# A nanobody against dynein light chain roadblock

The starting design was a nanobody that laid its CDR3 loop along a strand of the target, dynein light chain roadblock from Bilateria. Every structure and binding outcome described here was computed rather than measured.

Target sequence: MAEVEETLKRIQSQKGVQGIIVVNSEGIPIKSTVDNSTTMQYAGLMHNLIMKARGTVRDIDPQNDLTFLRIRSKKNEIMVAPDKDYFLIVIQNPTE

Starting nanobody: QVQLQESGGGLVQPGGSLRLSCSASGSLSGVYSLGWYRQALGKQRELVANIFRGGTAYYIDSVKGRFTISRDNAKNMVYLQMNSLKPEDTAVYFCNARKQDEDDDSFYFYYWGQGTQVTVSS

Here is the predicted structure of the unmutated complex.
């Protein structure tokens, strides 16, 4: 239904959000607020990274599971989180 | 909602040719571009060629001169003619449509077909 759509609109309206990319469980984009080149680049890179992070969390404790990954850099912060059957990639200003 | 269905994949020898077809249906108003992407085993899905609403085509460098994208607006078909195929062209090829959201023009939807396998081997 439209539950994912309502979540996306809420996140989009938050201050400091530069972009939102929605990818399926295999890291393939299905919706985006940014240009195609950025969408494909972030989708591929972030999917690889979160899958590695999930593996690391499980290797440390097999009873645990990654809930989100946050990457803060000089220019922005990238959050990657599962949301039901999708992963959300949010690009935002660096914040405290 | 856009539905995409690919056909035309197969096994071919190096130097051979294939023609991929994609049938587009559903709510096509607002479709900005139609195109072909490919995904080789163990790699990320990559753009191959796009054709935009105005008819302009774009190709990645590795396929320029060998591949031609075209469309038939009357039939809602998009085609990829692939000539001089190389083993590195082996991948699953996906038809794609990018459509601007009618309710919020800051969002673009990506629609994908199921994919068609192209294998280039001697």
């Amino acid at each position: 239904m439209a539950e994912v759509e309502e979540t996306l609109k809420r996140i989009q309206s938050q201050k400091g959000v530069q972009g939102i990319i929605v990818v399926n469980s295999e890291g393939i984009p299905i919706k985006s607020t940014v240009d195609n080149s950025t969408t494909m680049q972030y989708a591929g890179l972030m999917h690889n990274l979160i899958m590695k992070a999930r593996g690391t969390v499980r290797d440390i404790d097999p009873q645990n599971d990654l809930t989100f990954l946050r990457i803060r850099s000089k220019k922005n912060e990238i959050m990657v989180a599962p949301d039901k059957d999708y992963f959300l990639i949010v690009i935002q200003n660096p914040t405290e | 909602q856009v539905q995409l269905q690919e056909s035309g994949g197969g096994l071919v020898q190096p130097g051979g040719s294939l023609r991929l077809s994609c049938s587009a249906s559903g709510s096509l108003s607002g479709v900005y571009s139609l195109g072909w992407y490919r995904q080789a085993l163990g790699k990320q899905r990559e753009l191959v060629a796009n054709i935009f609403r105005g008819g302009t085509a774009y190709y990645i460098d590795s396929v320029k001169g060998r591949f031609t994208i075209s469309r038939d607006n009357a039939k809602n078909m998009v085609y990829l003619q692939m000539n001089s195929l190389k083993p590195e062209d082996t991948a699953v090829y996906f038809c794609n449509a990018r459509k601007q959201d009618e309710d919020d023009d800051s969002f673009y939807f990506y629609y994908w077909g199921q994919g068609t396998q192209v294998t280039v081997s001697s």

Numbering is sequential along each chain and follows no antibody scheme. The backbones of nanobody Tyr108 and Tyr110 hydrogen-bonded to those of target Ser32 and Ile30. Nanobody Phe107 lay between a target helix (Leu8, Gln12) and target Lys31 and Thr33, while nanobody Asp101 formed a salt bridge with that lysine. Framework residues Tyr37, Gln44, Arg45 and Trp112 covered a patch including target Ile28, Met40 and Gly44.

## Asp103 to Glu, Phe107 to Gln

This candidate was predicted to weaken binding greatly. Gln107 hydrogen-bonded to target Lys31 but lost the ring's packing against target Leu8 and Gln12, and the nanobody's Asp101 salt bridge disappeared. Position 103 made no lasting contact in either form, so losing the ring was the likelier cause.

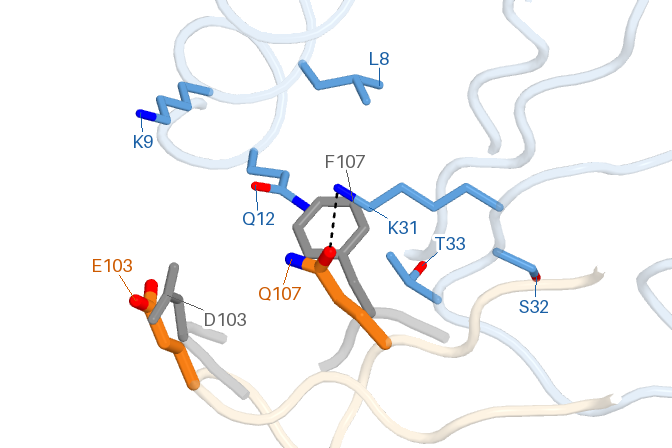
Phe107 to Gln and Asp103 to Glu, with old side chains gray, new ones orange, and target residues including Leu8, Gln12 and Lys31 blue. Here and below, any dashes link polar atoms that lie close in one sampled model; the text goes by what most predictions agree on, which may be fewer bonds.

## Asp101 to Gln, Ser106 to Gln, Tyr110 to Asn

The modelled interaction became much weaker, with no reliable pose. Tyr110 had rested against target Pro29, Ile30, Asn36 and Thr39, a surface that the small, polar asparagine probably could not cover. The charge at nanobody position 101 was also removed.

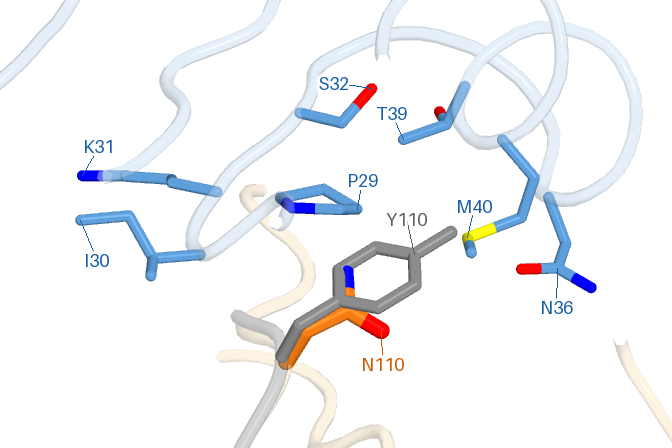
Tyr110 to Asn, overlaid on the earlier pose, near target Pro29, Ile30 and Asn36.

## Tyr108 to Leu, Phe109 to Pro

These replacements were predicted to be severely damaging, and the nanobody could not be placed with confidence. Phe109 had packed against target Lys31, between the residues pairing with the target backbone. Proline restricts backbone geometry and may have distorted that pairing.

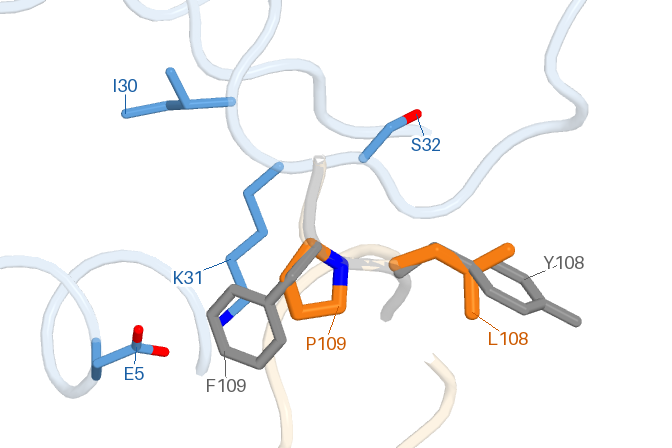
Tyr108 to Leu and Phe109 to Pro, overlaid on the earlier pose, beside target Ile30, Lys31 and Ser32.

## Asp103 to Tyr, Phe107 to Lys, Phe109 to Trp

Predicted binding weakened sharply, leaving the new contacts uncertain. Lysine at 107 would bring positive charge where a ring had lain against target Lys31, a plausible penalty that could not be separated from the other replacements.

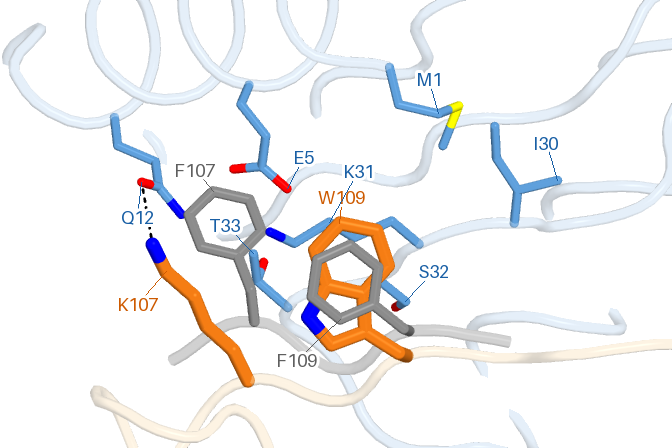
Phe107 to Lys and Phe109 to Trp, with target Glu5, Gln12 and Lys31.

## Tyr108 to Ile, Tyr110 to His

This pair was predicted to be highly damaging and gave no dependable pose. Histidine retained a ring at 110, but probably lacked the reach to reproduce tyrosine's packing and its hydrogen bond to target Asn36.

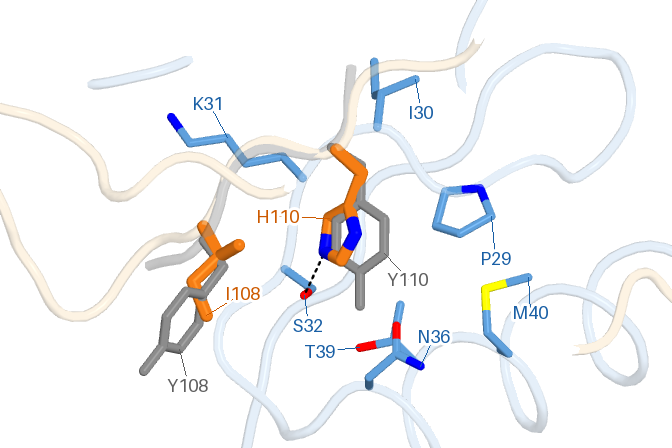
Tyr110 to His and Tyr108 to Ile, with target Ile30, Ser32 and Asn36.

## Phe107 to Met, Tyr110 to Phe

The modelled interaction got weaker. Phe110 preserved the packing and backbone bond but, lacking a hydroxyl, lost the hydrogen bond to target Asn36. Met107 packed against only target Leu8 and Thr33, and nanobody Asp101 lost its salt bridge. New contacts from Tyr108 to target Ser32 and Val34 apparently did not compensate.

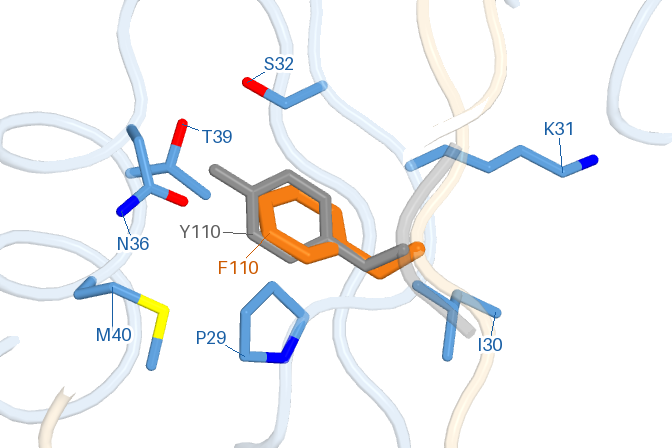
Tyr110 to Phe, with target Pro29, Ile30, Asn36 and Thr39.

## Asp104 to Asn, Ser106 to Lys

These replacements were predicted to strengthen binding, and the candidate succeeded the starting design as the running best. Asn104 hydrogen-bonded to target Gln12, where aspartate had made no lasting contact, while position 106 still only grazed the target. Nanobody Phe107 gained packing against target Ser32, and Tyr110 lost its packing against target Asn36. The new amide, able both to donate and to accept hydrogen bonds, may have supplied the gain.

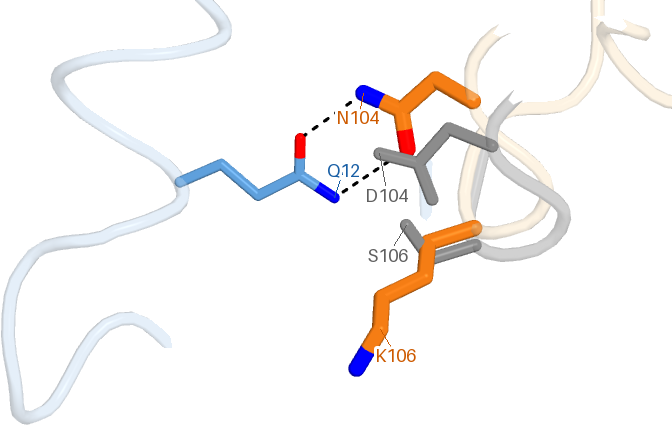
Ser106 to Lys and Asp104 to Asn, with target Gln12.

## Arg98 to Ser, Phe107 to Glu, Phe109 to Asp

Predicted binding was far weaker than for the new running best, and no trustworthy pose emerged. Arg98 had only brushed target Asn36, whereas Phe107 had packed broadly, reaching target Leu8 and Ile20. A carboxylate at 107 probably suited those hydrophobic neighbours poorly.

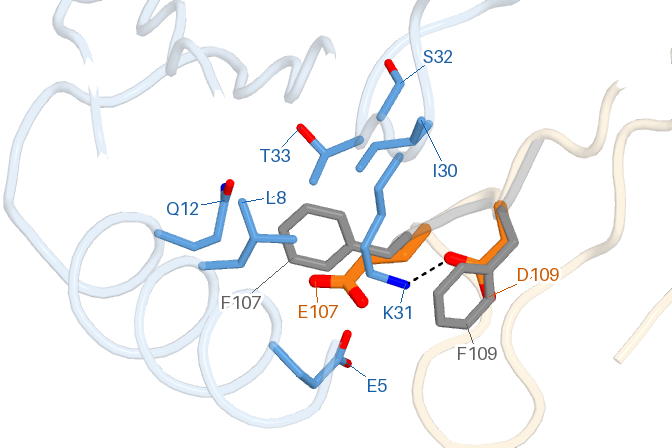
Phe107 to Glu and Phe109 to Asp, with target Leu8, Gln12 and Lys31.

## Lys106 to Arg, Tyr108 to Gly, Tyr110 to Met

This candidate was predicted to weaken binding severely, and its placement was uncertain. Glycine may have loosened the backbone that paired with target Ser32, while methionine lacked the hydroxyl that tyrosine had offered target Asn36.

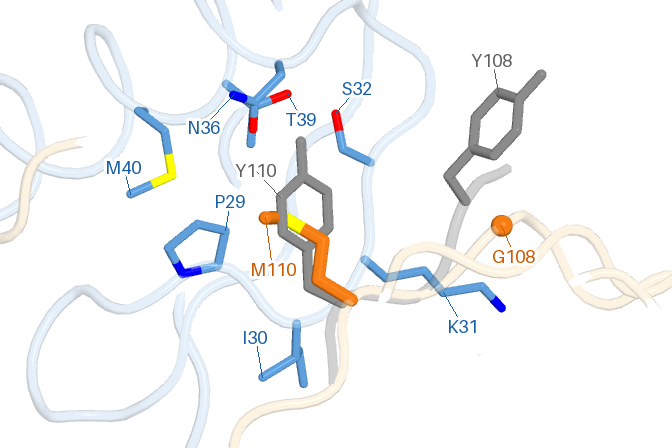
Tyr110 to Met and Tyr108 to Gly, overlaid on the earlier pose, near target Ile30, Ser32 and Asn36.

## Asp101 to Gln, Asn104 to Thr, Lys106 to Asn

These replacements were predicted to be tolerated, without gain, and were not carried forward. Gln101 gave up the salt bridge to target Lys31 but also removed a like charge near target Glu5. Thr104 lost the bond to target Gln12, while nanobody Tyr108 gained packing against target Thr33 and Val34. Gains and losses may have cancelled.

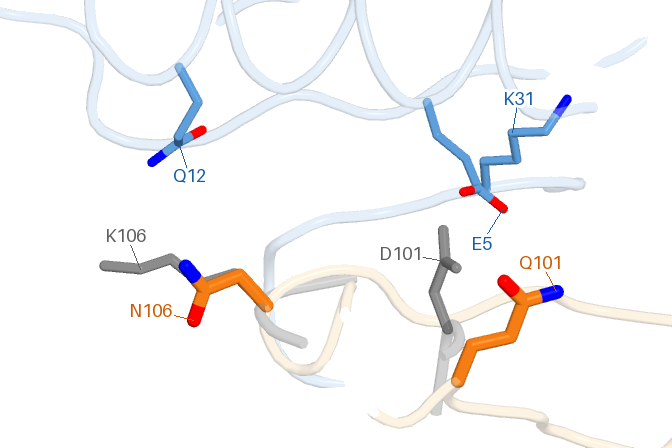
Lys106 to Asn and Asp101 to Gln, with target Glu5, Gln12 and Lys31.

## Lys99 to Ile, Lys106 to Asp, Phe109 to Asp

The modelled interaction got stronger, making this the running best. Asp109 replaced ring packing against target Lys31 with a salt bridge, and Asp106 hydrogen-bonded to target Gln12. Position 99 had no persistent contact before or after. Either new polar contact could have helped, and the result suggested that Asp109 alone had not caused the earlier loss alongside Ser98 and Glu107.

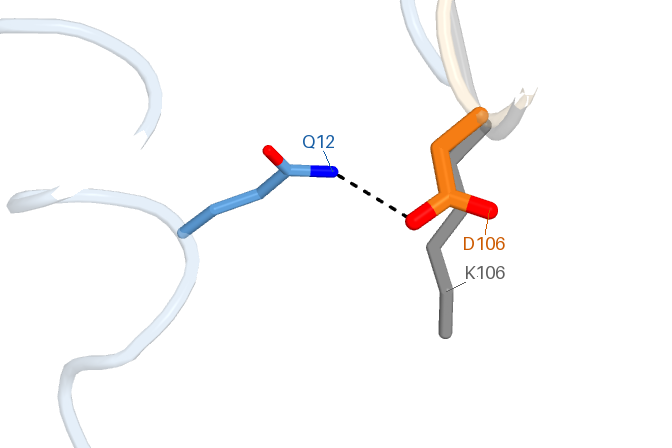
Lys106 to Asp, with target Gln12.

## Arg98 to Lys, Asp101 to Asn, Phe107 to Gly

This combination was predicted to be very damaging and yielded no reliable pose. Glycine removed the whole side chain that had lain against target Leu8, Ile20 and Lys31, probably leaving a gap. Altering Arg98, which had packed against target Asn36, and neutralising nanobody Asp101 may have contributed.

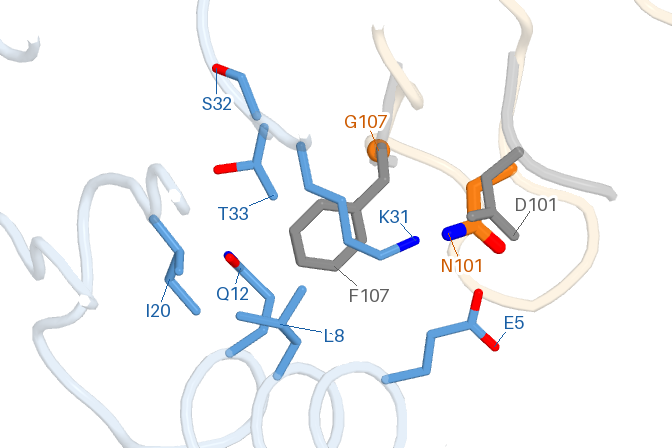
Phe107 to Gly and Asp101 to Asn, with target Leu8, Ile20 and Lys31.

## Asp101 to Glu, Asn104 to Leu

Predicted binding was essentially unchanged, and the running best stood. Glu101 kept both the salt bridge to target Lys31 and the like charge near target Glu5. Leu104 packed against target Glu5 and Lys9, perhaps offsetting the lost hydrogen bonds from nanobody positions 104 and 106 to target Gln12.

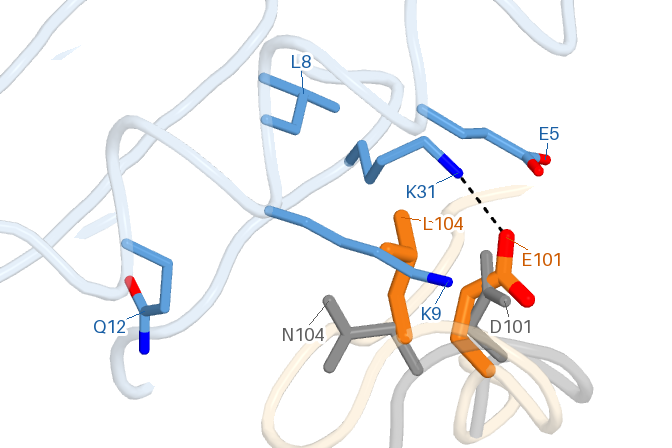
Asn104 to Leu and Asp101 to Glu, with target Glu5, Lys9, Gln12 and Lys31.

## Tyr32 to His, Asp105 to Pro

This pair was predicted to be advantageous and was carried into the running best. Neither nanobody position, 32 in CDR1 or 105 in CDR3, made lasting target contact before or after. Elsewhere, Arg98 gained a hydrogen bond to the backbone of target Val34 and Phe107 reached target Lys9, while the nanobody lost its Asp101 salt bridge, its Asn104 hydrogen bond and Arg45's packing against target Met40. Proline may have stiffened the loop, but the contacts did not clearly explain the gain.

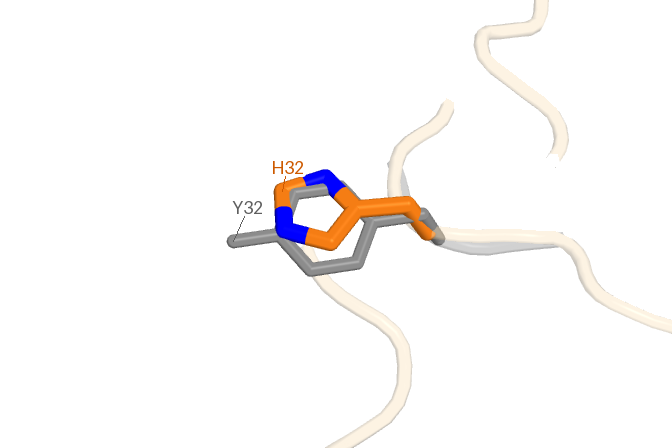
Nanobody Tyr32 to His, with no target residue near enough to draw.

## Asp106 to Val, Phe107 to His

The modelled interaction weakened greatly, and the pose became uncertain. Asp106 had by then only skimmed the target, so suspicion fell on His107, a smaller, more polar ring for the site beside target Leu8 and Ile20.

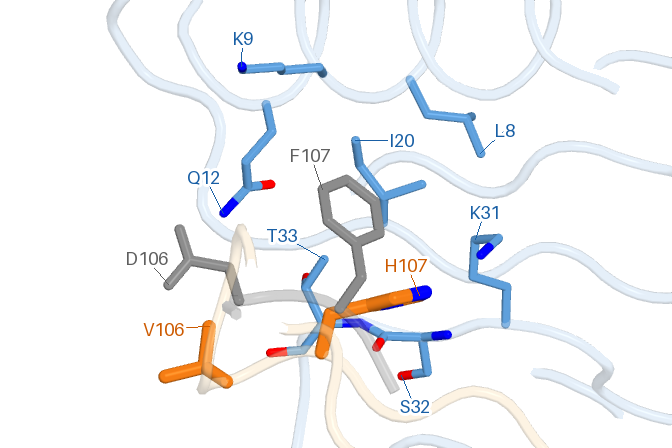
Phe107 to His and Asp106 to Val, overlaid on the earlier pose, near target Leu8, Gln12 and Ile20.

## Tyr108 to Leu, Tyr110 to Ala

These replacements were predicted to weaken binding drastically. Both backbone hydrogen bonds survived, but Ala110 lost the packing against target Pro29 and Thr39 and the bond to target Asn36. Although nanobody Arg98 gained bonds to target Ser32 and Asn36, these and the backbone pairing seemed unable to make up for the tyrosines.

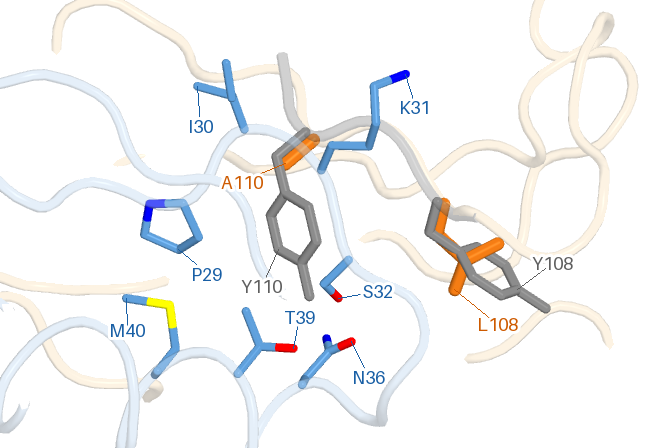
Tyr110 to Ala and Tyr108 to Leu, with target Pro29, Ile30, Ser32 and Asn36.

## The final design

The overall best was the candidate that introduced His32 and Pro105. Relative to the start it carried Tyr32 to His, Lys99 to Ile, Asp104 to Asn, Asp105 to Pro, Ser106 to Asp and Phe109 to Asp. It was predicted to bind far more strongly, through a confidently modelled interface.

Final nanobody: QVQLQESGGGLVQPGGSLRLSCSASGSLSGVHSLGWYRQALGKQRELVANIFRGGTAYYIDSVKGRFTISRDNAKNMVYLQMNSLKPEDTAVYFCNARIQDEDNPDFYDYYWGQGTQVTVSS

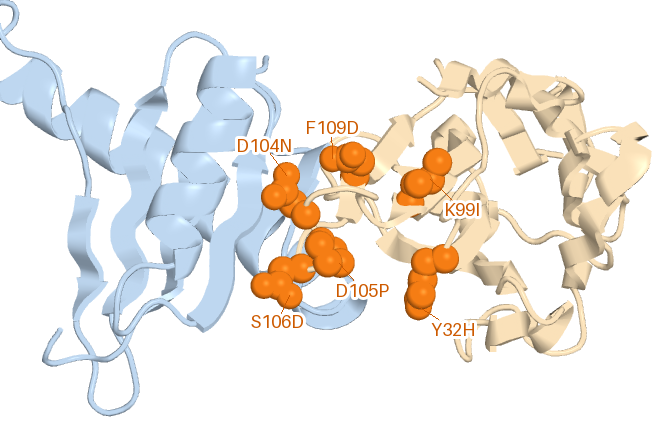
The final complex, with the target pale blue, the nanobody pale orange and side chains differing from the start as orange spheres.

## What this target wants from a binder

The predictions favored a CDR3 that paired its backbone at 108 and 110 with target Ser32 and Ile30, anchored by aromatic side chains. Position 107 suited a hydrophobic phenyl ring against target Leu8, Ile20 and Lys31. Position 110 suited tyrosine, which covered target Pro29, Ile30 and Thr39 and hydrogen-bonded to target Asn36. Framework Tyr37, Gln44, Arg45 and Trp112 completed the interface but were never varied.

Predicted gains came around these anchors, in combinations that included an acid at 109 facing target Lys31, polar residues at 104 and 106 near target Gln12, and proline at 105. The salt bridge from nanobody position 101 appeared dispensable.

The predictions disfavored small, polar or charged replacements at 107, loss of tyrosine at 110, and glycine or proline within the paired segment. Every candidate that replaced Tyr108 also fared poorly, always alongside a change at 109 or 110. Because no replacement was tried alone, these preferences remained inferences from combinations.